The target was a gamma-butyrobetaine hydroxylase-like N-terminal domain-containing protein from Burkholderiaceae, or one domain of it, with the sequence: MNVPDSVAIDAVSGTLSMRWPDGSAAQLPSAGLRAACLCAGCRKLKLDGLWSLSRADVKLLDARPTGYGLQLVFDDGHERGIFPWVYLERMAKGELD

The starting design was an 87-residue minibinder with the sequence: QEIVKIDWEYDKLIGLFFLRFNFLDGTSIEFIVVYEKDPNDYLKDIPVVVEDKDYNVLRKATKKELERLRKIVVELVKELKEIVKNQ

In silico complex, binder last:
């Protein structure tokens, strides 16, 4: 896994900032991360056509390292989502579209 | 805890398997597995939860539950990779 050597939350811009050992970097907006959650509940709602963003201004509160990624905590109370490092890297490269 | 069904999904665009073990008591545990990585390198370090039928988190999975299921996931993913590589 390509693991970032730094991870930070910029409260002003509302972004998750990551930097990798090869010098590459990315900034991912809170709302985009919230919309990309892979937890079973979010995936079920998306499959059923019922998913919607809780608030346009949802903020990322915390990013907690896990064995293969980050648990992201949002100010709408959602903290169930673990974002694998490979998923975060692909989001950063724009490869999920 | 008896496994009654294993649901699986592969998302080719993000390279992830979603494997859900459903148990006789109606609870389930889901693993997210990275296609391009060996699950033995990371599965033991993943905090996995036990969920009810509506995906409410009931508790964290125990180390014994994870150890048992991890062995099954490792073998199952080998089979699933063969199935999806032609898609």
């Amino acid at each position: 896994m390509n693991v970032p050597d730094s991870v930070a939350i910029d409260a002003v811009s509302g972004t998750l900032s990551m930097r990798w050992p090869d010098g590459s970097a990315a900034q991912l907006p809170s709302a985009g991360l919230r919309a990309a959650c892979l937890c079973a509940g979010c995936r079920k709602l998306k499959l059923d056509g019922l998913w919607s963003l809780s608030r346009a201004d949802v903020k990322l509160l915390d990013a907690r390292p896990t064995g293969y990624g980050l648990q992201l905590v949002f100010d709408d109370g959602h903290e169930r989502g673990i974002f694998p490092w490979v998923y975060l890297e692909r989001m950063a490269k724009g490869e999920l579209d | 805890q008896e496994i009654v069904k294993i649901d699986w999904e592969y998302d080719k665009l993000i390279g992830l398997f979603f494997l859900r073990f459903n148990f006789l008591d109606g609870t389930s545990i889901e693993f997210i597995v990275v296609y391009e990585k060996d699950p033995n390198d990371y599965l033991k370090d993943i905090p996995v939860v036990v969920e009810d039928k509506d995906y409410n988190v009931l508790r964290k999975a125990t180390k014994k539950e994870l150890e048992r299921l991890r062995k099954i996931v490792v073998e199952l993913v080998k089979e699933l990779k063969e199935i999806v590589k032609n898609q």

The site on the target combined loop, strand and helix. It offered nonpolar side chains such as Leu38, Ile82, Pro84, Val86 and Leu96, the aromatic rings of Tyr68 and Tyr87, the small residues Ala40 and Gly41, and positive charges on Arg43, Lys44, Arg80 and Arg90. None of the binders was made or assayed; all structures and effects on binding were computed. The starting design, which could not be placed on the target with confidence, served as the current lead until a variant scored above it.

In the first step, Tyr42Asp left predicted binding about where it had been. The mutation exchanged an aromatic ring in the binder's first helix for a short acidic side chain. Neither version had a dependable position on the target, so there were no contacts to compare, and Tyr42 stayed.

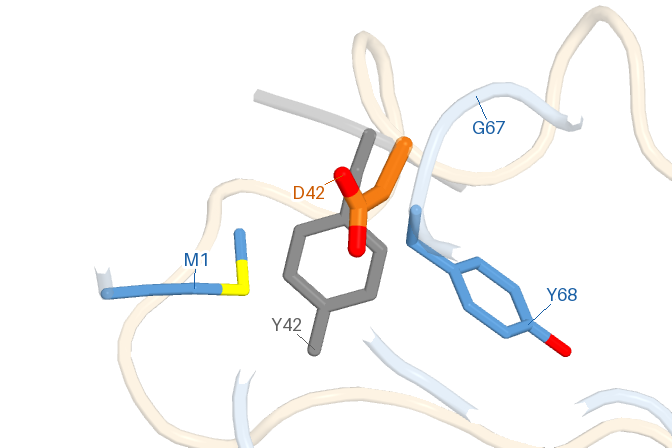
Tyr42Asp, with the old side chain in gray, the new one in orange, and target residues Met1, Gly67 and Tyr68 in blue. Dashes in these pictures mark polar contacts in a single prediction; only those that persist from model to model count as bonds in the text.

Phe18Val and Val57Asn, made together, scored below the current lead. One shrank a hydrophobic side chain on the binder's second strand, and the other made a loop residue polar. The binding mode remained uncertain, leaving no structural explanation and no way to divide the blame. Both were dropped.

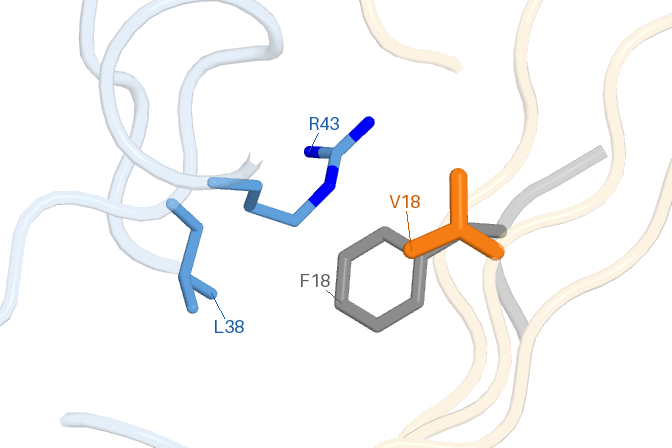
Phe18Val, shown with Leu38 and Arg43 of the target.

The pair Leu13Phe and Val34Arg underperformed in silico. It put an aromatic ring in a binder loop and a long, positively charged side chain on the third strand. Again no reliable complex emerged to account for the result, and the starting design remained the current lead.

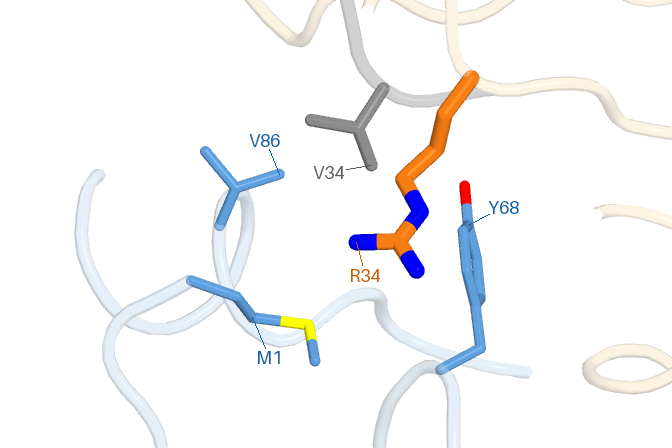
Val34Arg, with the target's Met1, Tyr68 and Val86.

With Ile32Met, predicted affinity rose sharply. The binder now took up a well-defined position, in which Met32, on its third strand, lay against the target's Leu38, Tyr68, Ile82 and Pro84 and formed a backbone hydrogen bond to Tyr68. Isoleucine and methionine are both nonpolar and similar in volume, but isoleucine branches next to the backbone, whereas methionine is unbranched, longer and more flexible. That reach probably allowed it to settle among hydrophobic groups contributed by separate stretches of the target chain. This variant became the current lead.

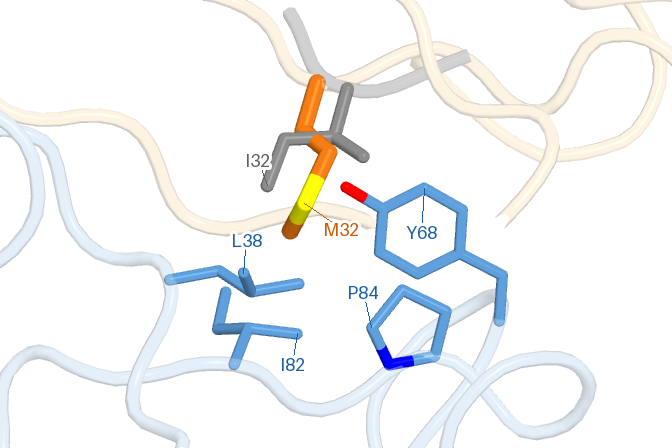
Ile32Met, with target residues Leu38, Tyr68, Ile82 and Pro84.

Glu51Trp, on the binder's fourth strand, scored level with the current lead. The glutamate had formed a salt bridge with the target's Arg80; the tryptophan instead rested against Cys39, Ala40, Gly41 and Arg80. Elsewhere in the binder, Ile46 replaced Pro47 against target Thr66, Met32 lost its packing with target Tyr68, and Tyr55 lost a backbone hydrogen bond to Arg80. The surface covered by the large ring seemed only to repay what had been given up, and Glu51 was retained.

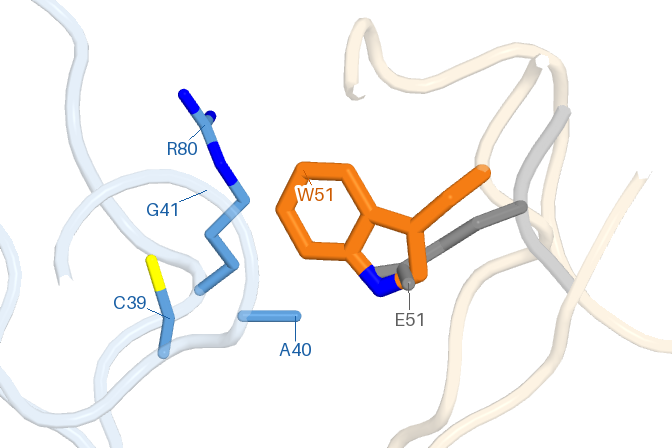
Glu51Trp, with Cys39, Ala40, Gly41 and Arg80 of the target.

The design carrying Leu13Lys and Leu66Lys was predicted to bind better. Binder residue 13 hydrogen-bonded to the target's Arg90 through its backbone both before and after, and residue 66, in the second helix, had no lasting contact with the target in either form. Binder Pro47 also came away from target Thr66. These contacts did not explain the gain. Lysine generally suits solvent-exposed positions better than leucine, which may have helped, but neither mutation could be credited alone. Both were carried forward.

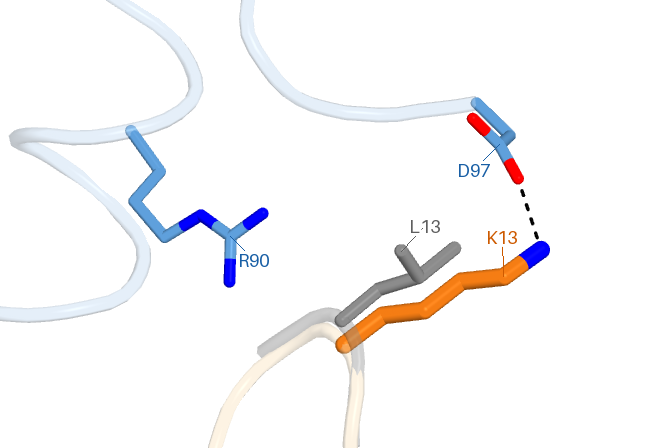
Leu13Lys, shown with the target's Arg90 and Asp97.

Glu9Gln combined with Met32Leu was inferior by the score. On the binder's first strand, Glu9 had made a salt bridge with the target's Arg43, which the neutral glutamine only grazed. Leu32 preserved the backbone hydrogen bond to target Tyr68 and the packing with Tyr68 and Pro84, but no longer reached Leu38 or Ile82, as might be expected of a shorter, forked side chain. Either loss could have contributed, and the pair was set aside.

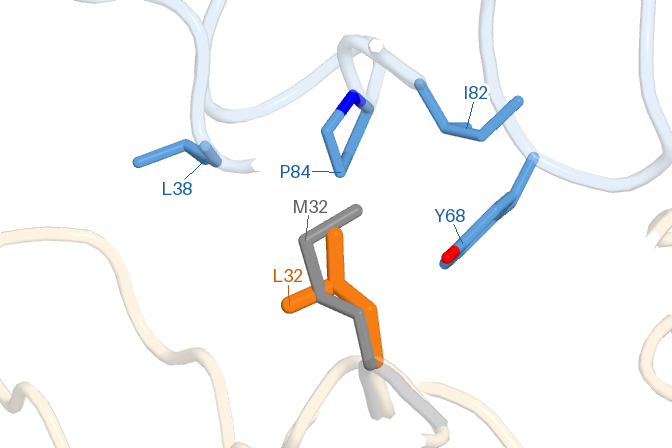
Met32Leu, with Leu38, Tyr68, Ile82 and Pro84 of the target.

Arg20Leu, on the binder's second strand, made predicted affinity fall steeply. The arginine had merely brushed the target's Ala40, and the leucine made no persistent contact, so direct interactions hardly accounted for so large an effect. However, binder Met32 also lost its contact with target Pro84. Arg20 may therefore have acted indirectly, perhaps by supporting the arrangement of the strands that presented Met32. It was kept.

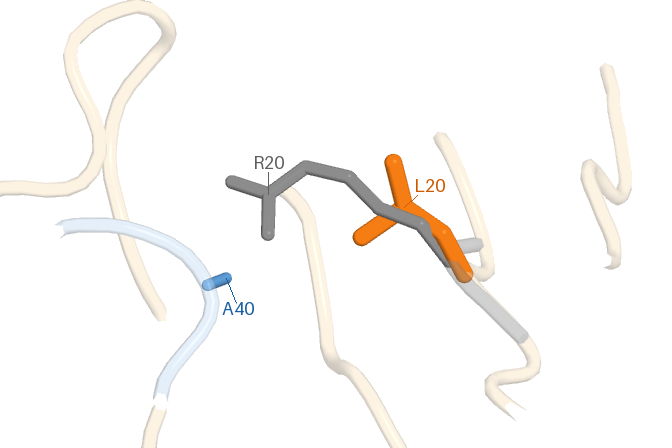
Arg20Leu, shown with target residue Ala40.

In the next step, Met32Lys scored far below the current lead. Where methionine had engaged the target's Leu38, Tyr68, Ile82 and Pro84, lysine left the binder without any trustworthy placement. Lysine is also long and unbranched, so reach alone appeared insufficient. Its charged tip is costly to remove from water, and this nonpolar patch probably offered nothing in return. The mutation was rejected.

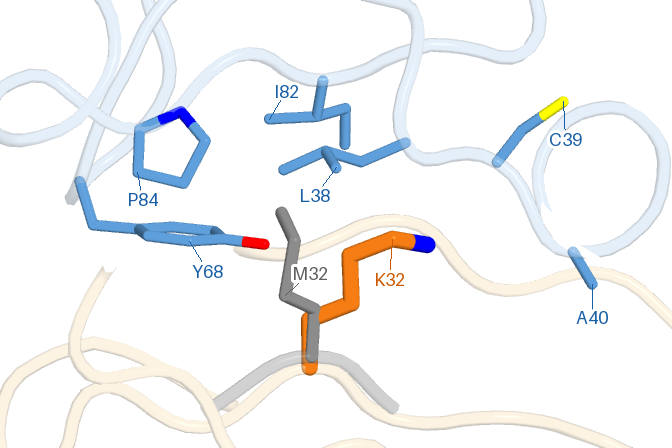
Met32Lys, with the target's Leu38, Cys39, Ala40, Tyr68, Ile82 and Pro84.

Arg20Leu together with Val34Trp was predicted to bind much worse. In the current lead, Val34 had sat against the target's Tyr68 and Val86, and Arg20 had lightly touched Ala40; the double mutant had no well-defined binding mode. Tryptophan may have been too bulky for the space that valine filled. Since Arg20Leu had been very damaging by itself, however, the step said little about position 34, and neither mutation was kept.

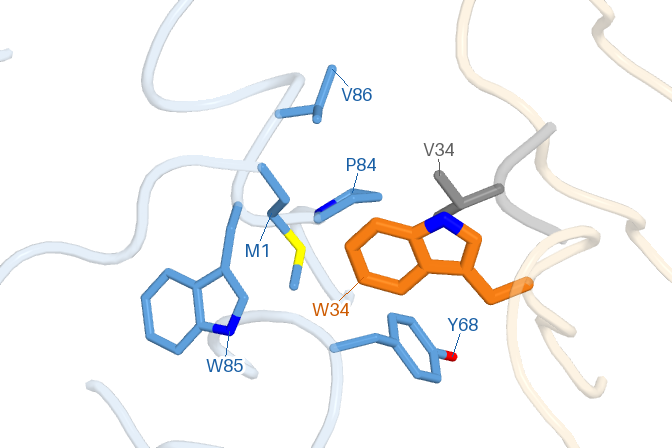
Val34Trp, with target residues Met1, Tyr68, Pro84, Trp85 and Val86.

Lys37Tyr, in a binder loop, outperformed the current lead in silico. The lysine had leaned only on the target's Met1. Tyrosine held that contact, added packing with Tyr68 and Val86, and made a hydrogen bond to the backbone of Val86, while binder Val34 gained contact with target Pro84. Tyrosine pairs a broad, flat ring with a hydroxyl group, a combination that plausibly suited a spot where nonpolar side chains lay beside an available backbone group. The mutation joined the current lead.

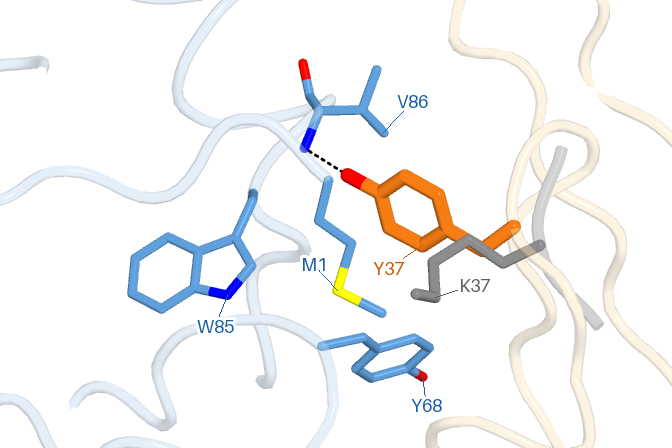
Lys37Tyr, with Met1, Tyr68, Trp85 and Val86 of the target.

Lys13Arg made no appreciable difference to predicted affinity. The arginine conserved both the positive charge and the backbone hydrogen bond to the target's Arg90, and it added a contact with Leu96. That bond had now survived leucine, lysine and arginine at this binder position, consistent with an interaction that asked little of the side chain. The extra packing brought no evident benefit, and Lys13 stayed.

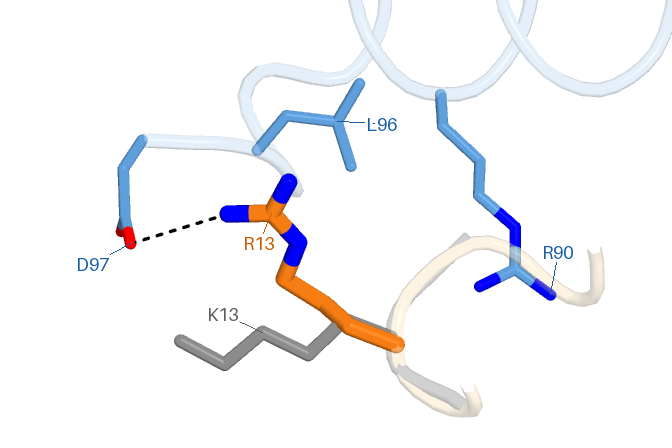
Lys13Arg, shown with the target's Arg90, Leu96 and Asp97.

Predicted affinity fell with Tyr37Glu. The glutamate lay against the target's Met1 and hydrogen-bonded to its backbone, but it gave up the ring's contacts with Tyr68 and Val86 and the bond to the Val86 backbone. Side chains of both charges had now fared worse than tyrosine here, and both had reached only Met1. This suggested that the position rewarded spanning the wider nonpolar surface, for which a substitute hydrogen bond did not compensate. Tyr37 was retained.

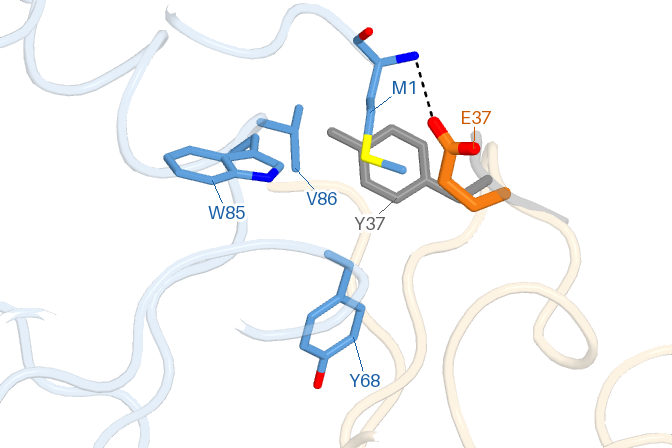
Tyr37Glu, with target residues Met1, Tyr68, Trp85 and Val86.

Ile46Met, another loop mutation, scored below the current lead. Old and new side chains alike touched the target's Tyr68, and the difference appeared at binder Met32, which lost its backbone hydrogen bond to Tyr68 and its packing with both Tyr68 and Ile82. Because binder residues 32 and 46 shared the same target tyrosine, a change of shape at one may have disturbed the fit of the other. The exchange that had helped at position 32 thus did not transfer to position 46, and it was discarded.

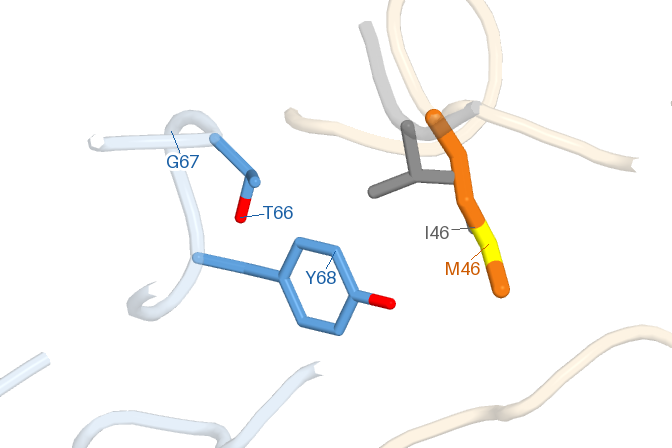
Ile46Met, with Thr66, Gly67 and Tyr68 of the target.

Met32Thr with Tyr37Lys was greatly inferior by the score. Threonine, short and branched, held on to the target's Tyr68 alone and lacked the backbone hydrogen bond. The restored lysine again touched only target Met1, and binder Val34 parted from target Pro84. Lysine had already scored below tyrosine at position 37, and the shrunken footprint at position 32 probably added to the cost. The current lead was unchanged.

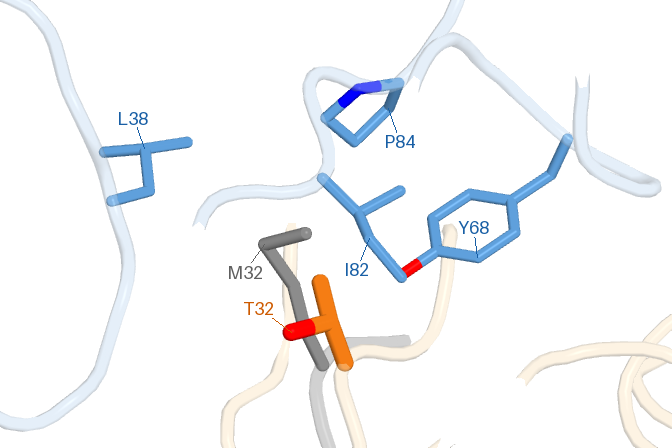
Met32Thr, shown with the target's Leu38, Tyr68, Ile82 and Pro84.

Glu9His was predicted to bind about as well as the current lead. The histidine had no stable partner on the target, so the salt bridge to Arg43 disappeared, and binder Tyr55 also lost contact with target Gly41. The bridge seemed dispensable, as ion pairs exposed to water often are. This hinted, without proving it, that Met32Leu had been the costlier half of its earlier pairing with Glu9Gln. With nothing gained, Glu9 remained.

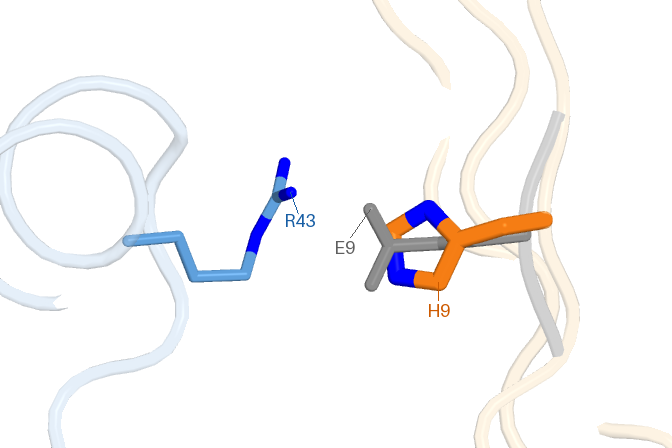
Glu9His, shown with target residue Arg43.

Lys13Trp and Met32Asn together underperformed by a wide margin in silico. Trp13 behaved much as arginine had, keeping the backbone hydrogen bond to the target's Arg90 and adding contact with Leu96. Asn32 retained only a glancing touch on target Tyr68, and binder Phe18 separated from target Leu38. The short, polar asparagine was the likelier cause, being poorly suited to a hydrophobic patch, although its effect was not isolated. Neither mutation was adopted.

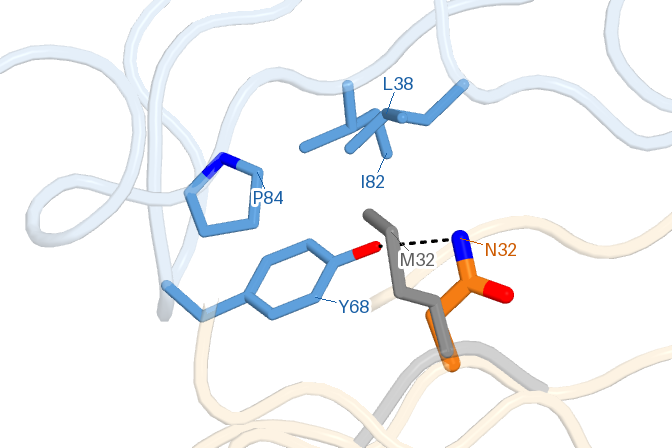
Met32Asn, with target residues Leu38, Tyr68, Ile82 and Pro84.

Glu51Phe scored far below the current lead. In this background Glu51 only skimmed the target's Ala40, and phenylalanine made fuller contact with it. Meanwhile binder Met32 lost its backbone hydrogen bond to target Tyr68, and binder Tyr42 lost contact with target Gly67, suggesting that the local gain had shifted the binder away from more valuable interactions. Bulk alone was not an adequate explanation, since the larger tryptophan had been tolerated here in an earlier lead. Glu51 was kept.

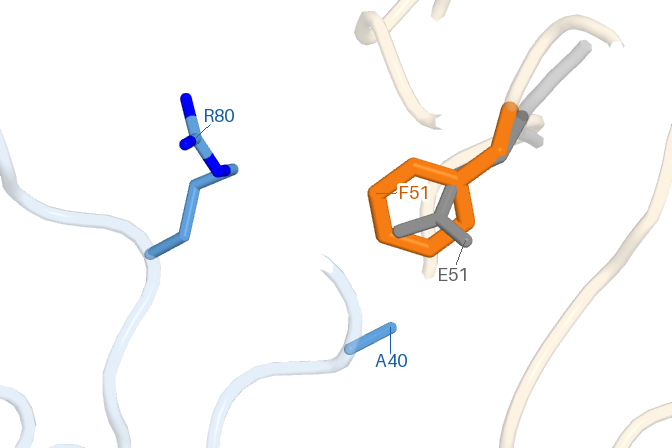
Glu51Phe, with Ala40 and Arg80 of the target.

The best design overall carried Leu13Lys, Ile32Met, Lys37Tyr and Leu66Lys. It had a confidently modelled interface and was predicted to bind far better than the starting design. Its sequence was: QEIVKIDWEYDKKIGLFFLRFNFLDGTSIEFMVVYEYDPNDYLKDIPVVVEDKDYNVLRKATKKEKERLRKIVVELVKELKEIVKNQ

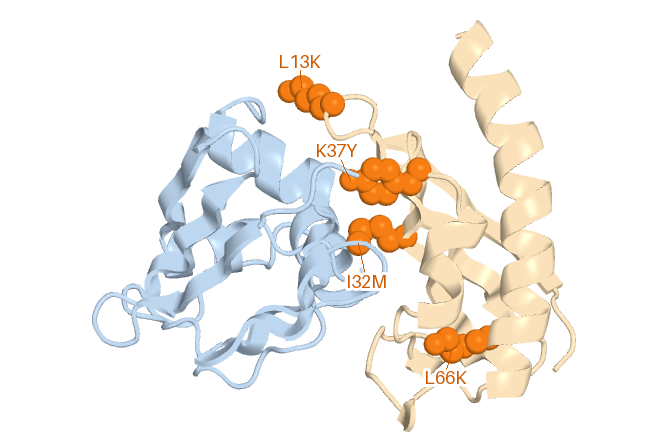
The whole final complex, with the target in pale blue, the binder in pale orange, and the side chains that differed from the start as orange spheres.

The predictions favored a binder built around the target's Tyr68 and the nonpolar patch of Leu38, Ile82 and Pro84. Above all, they favored a long, flexible, uncharged side chain at binder position 32, where methionine alone among the residues tried covered that whole surface. At position 37 they preferred tyrosine, which packed against target Met1, Tyr68 and Val86 while hydrogen-bonding to the Val86 backbone. The binder's Val34, Tyr42 and Ile46 completed the surroundings of Tyr68, and its Ile14, Leu16, Phe18 and Pro47 extended the hydrophobic contact. Binder Glu9 and Glu30 paired with target Arg43, though the Glu9 bridge appeared optional, and lysine and arginine served about equally at position 13.

The changes to avoid, by these predictions, were branched, polar or charged residues at position 32, lysine or glutamate at 37, leucine in place of Arg20, methionine at 46 and phenylalanine at 51. The last three each cost Met32 part of its hold on the target, so the modelled results favored judging any new contact by what it did to that central fit.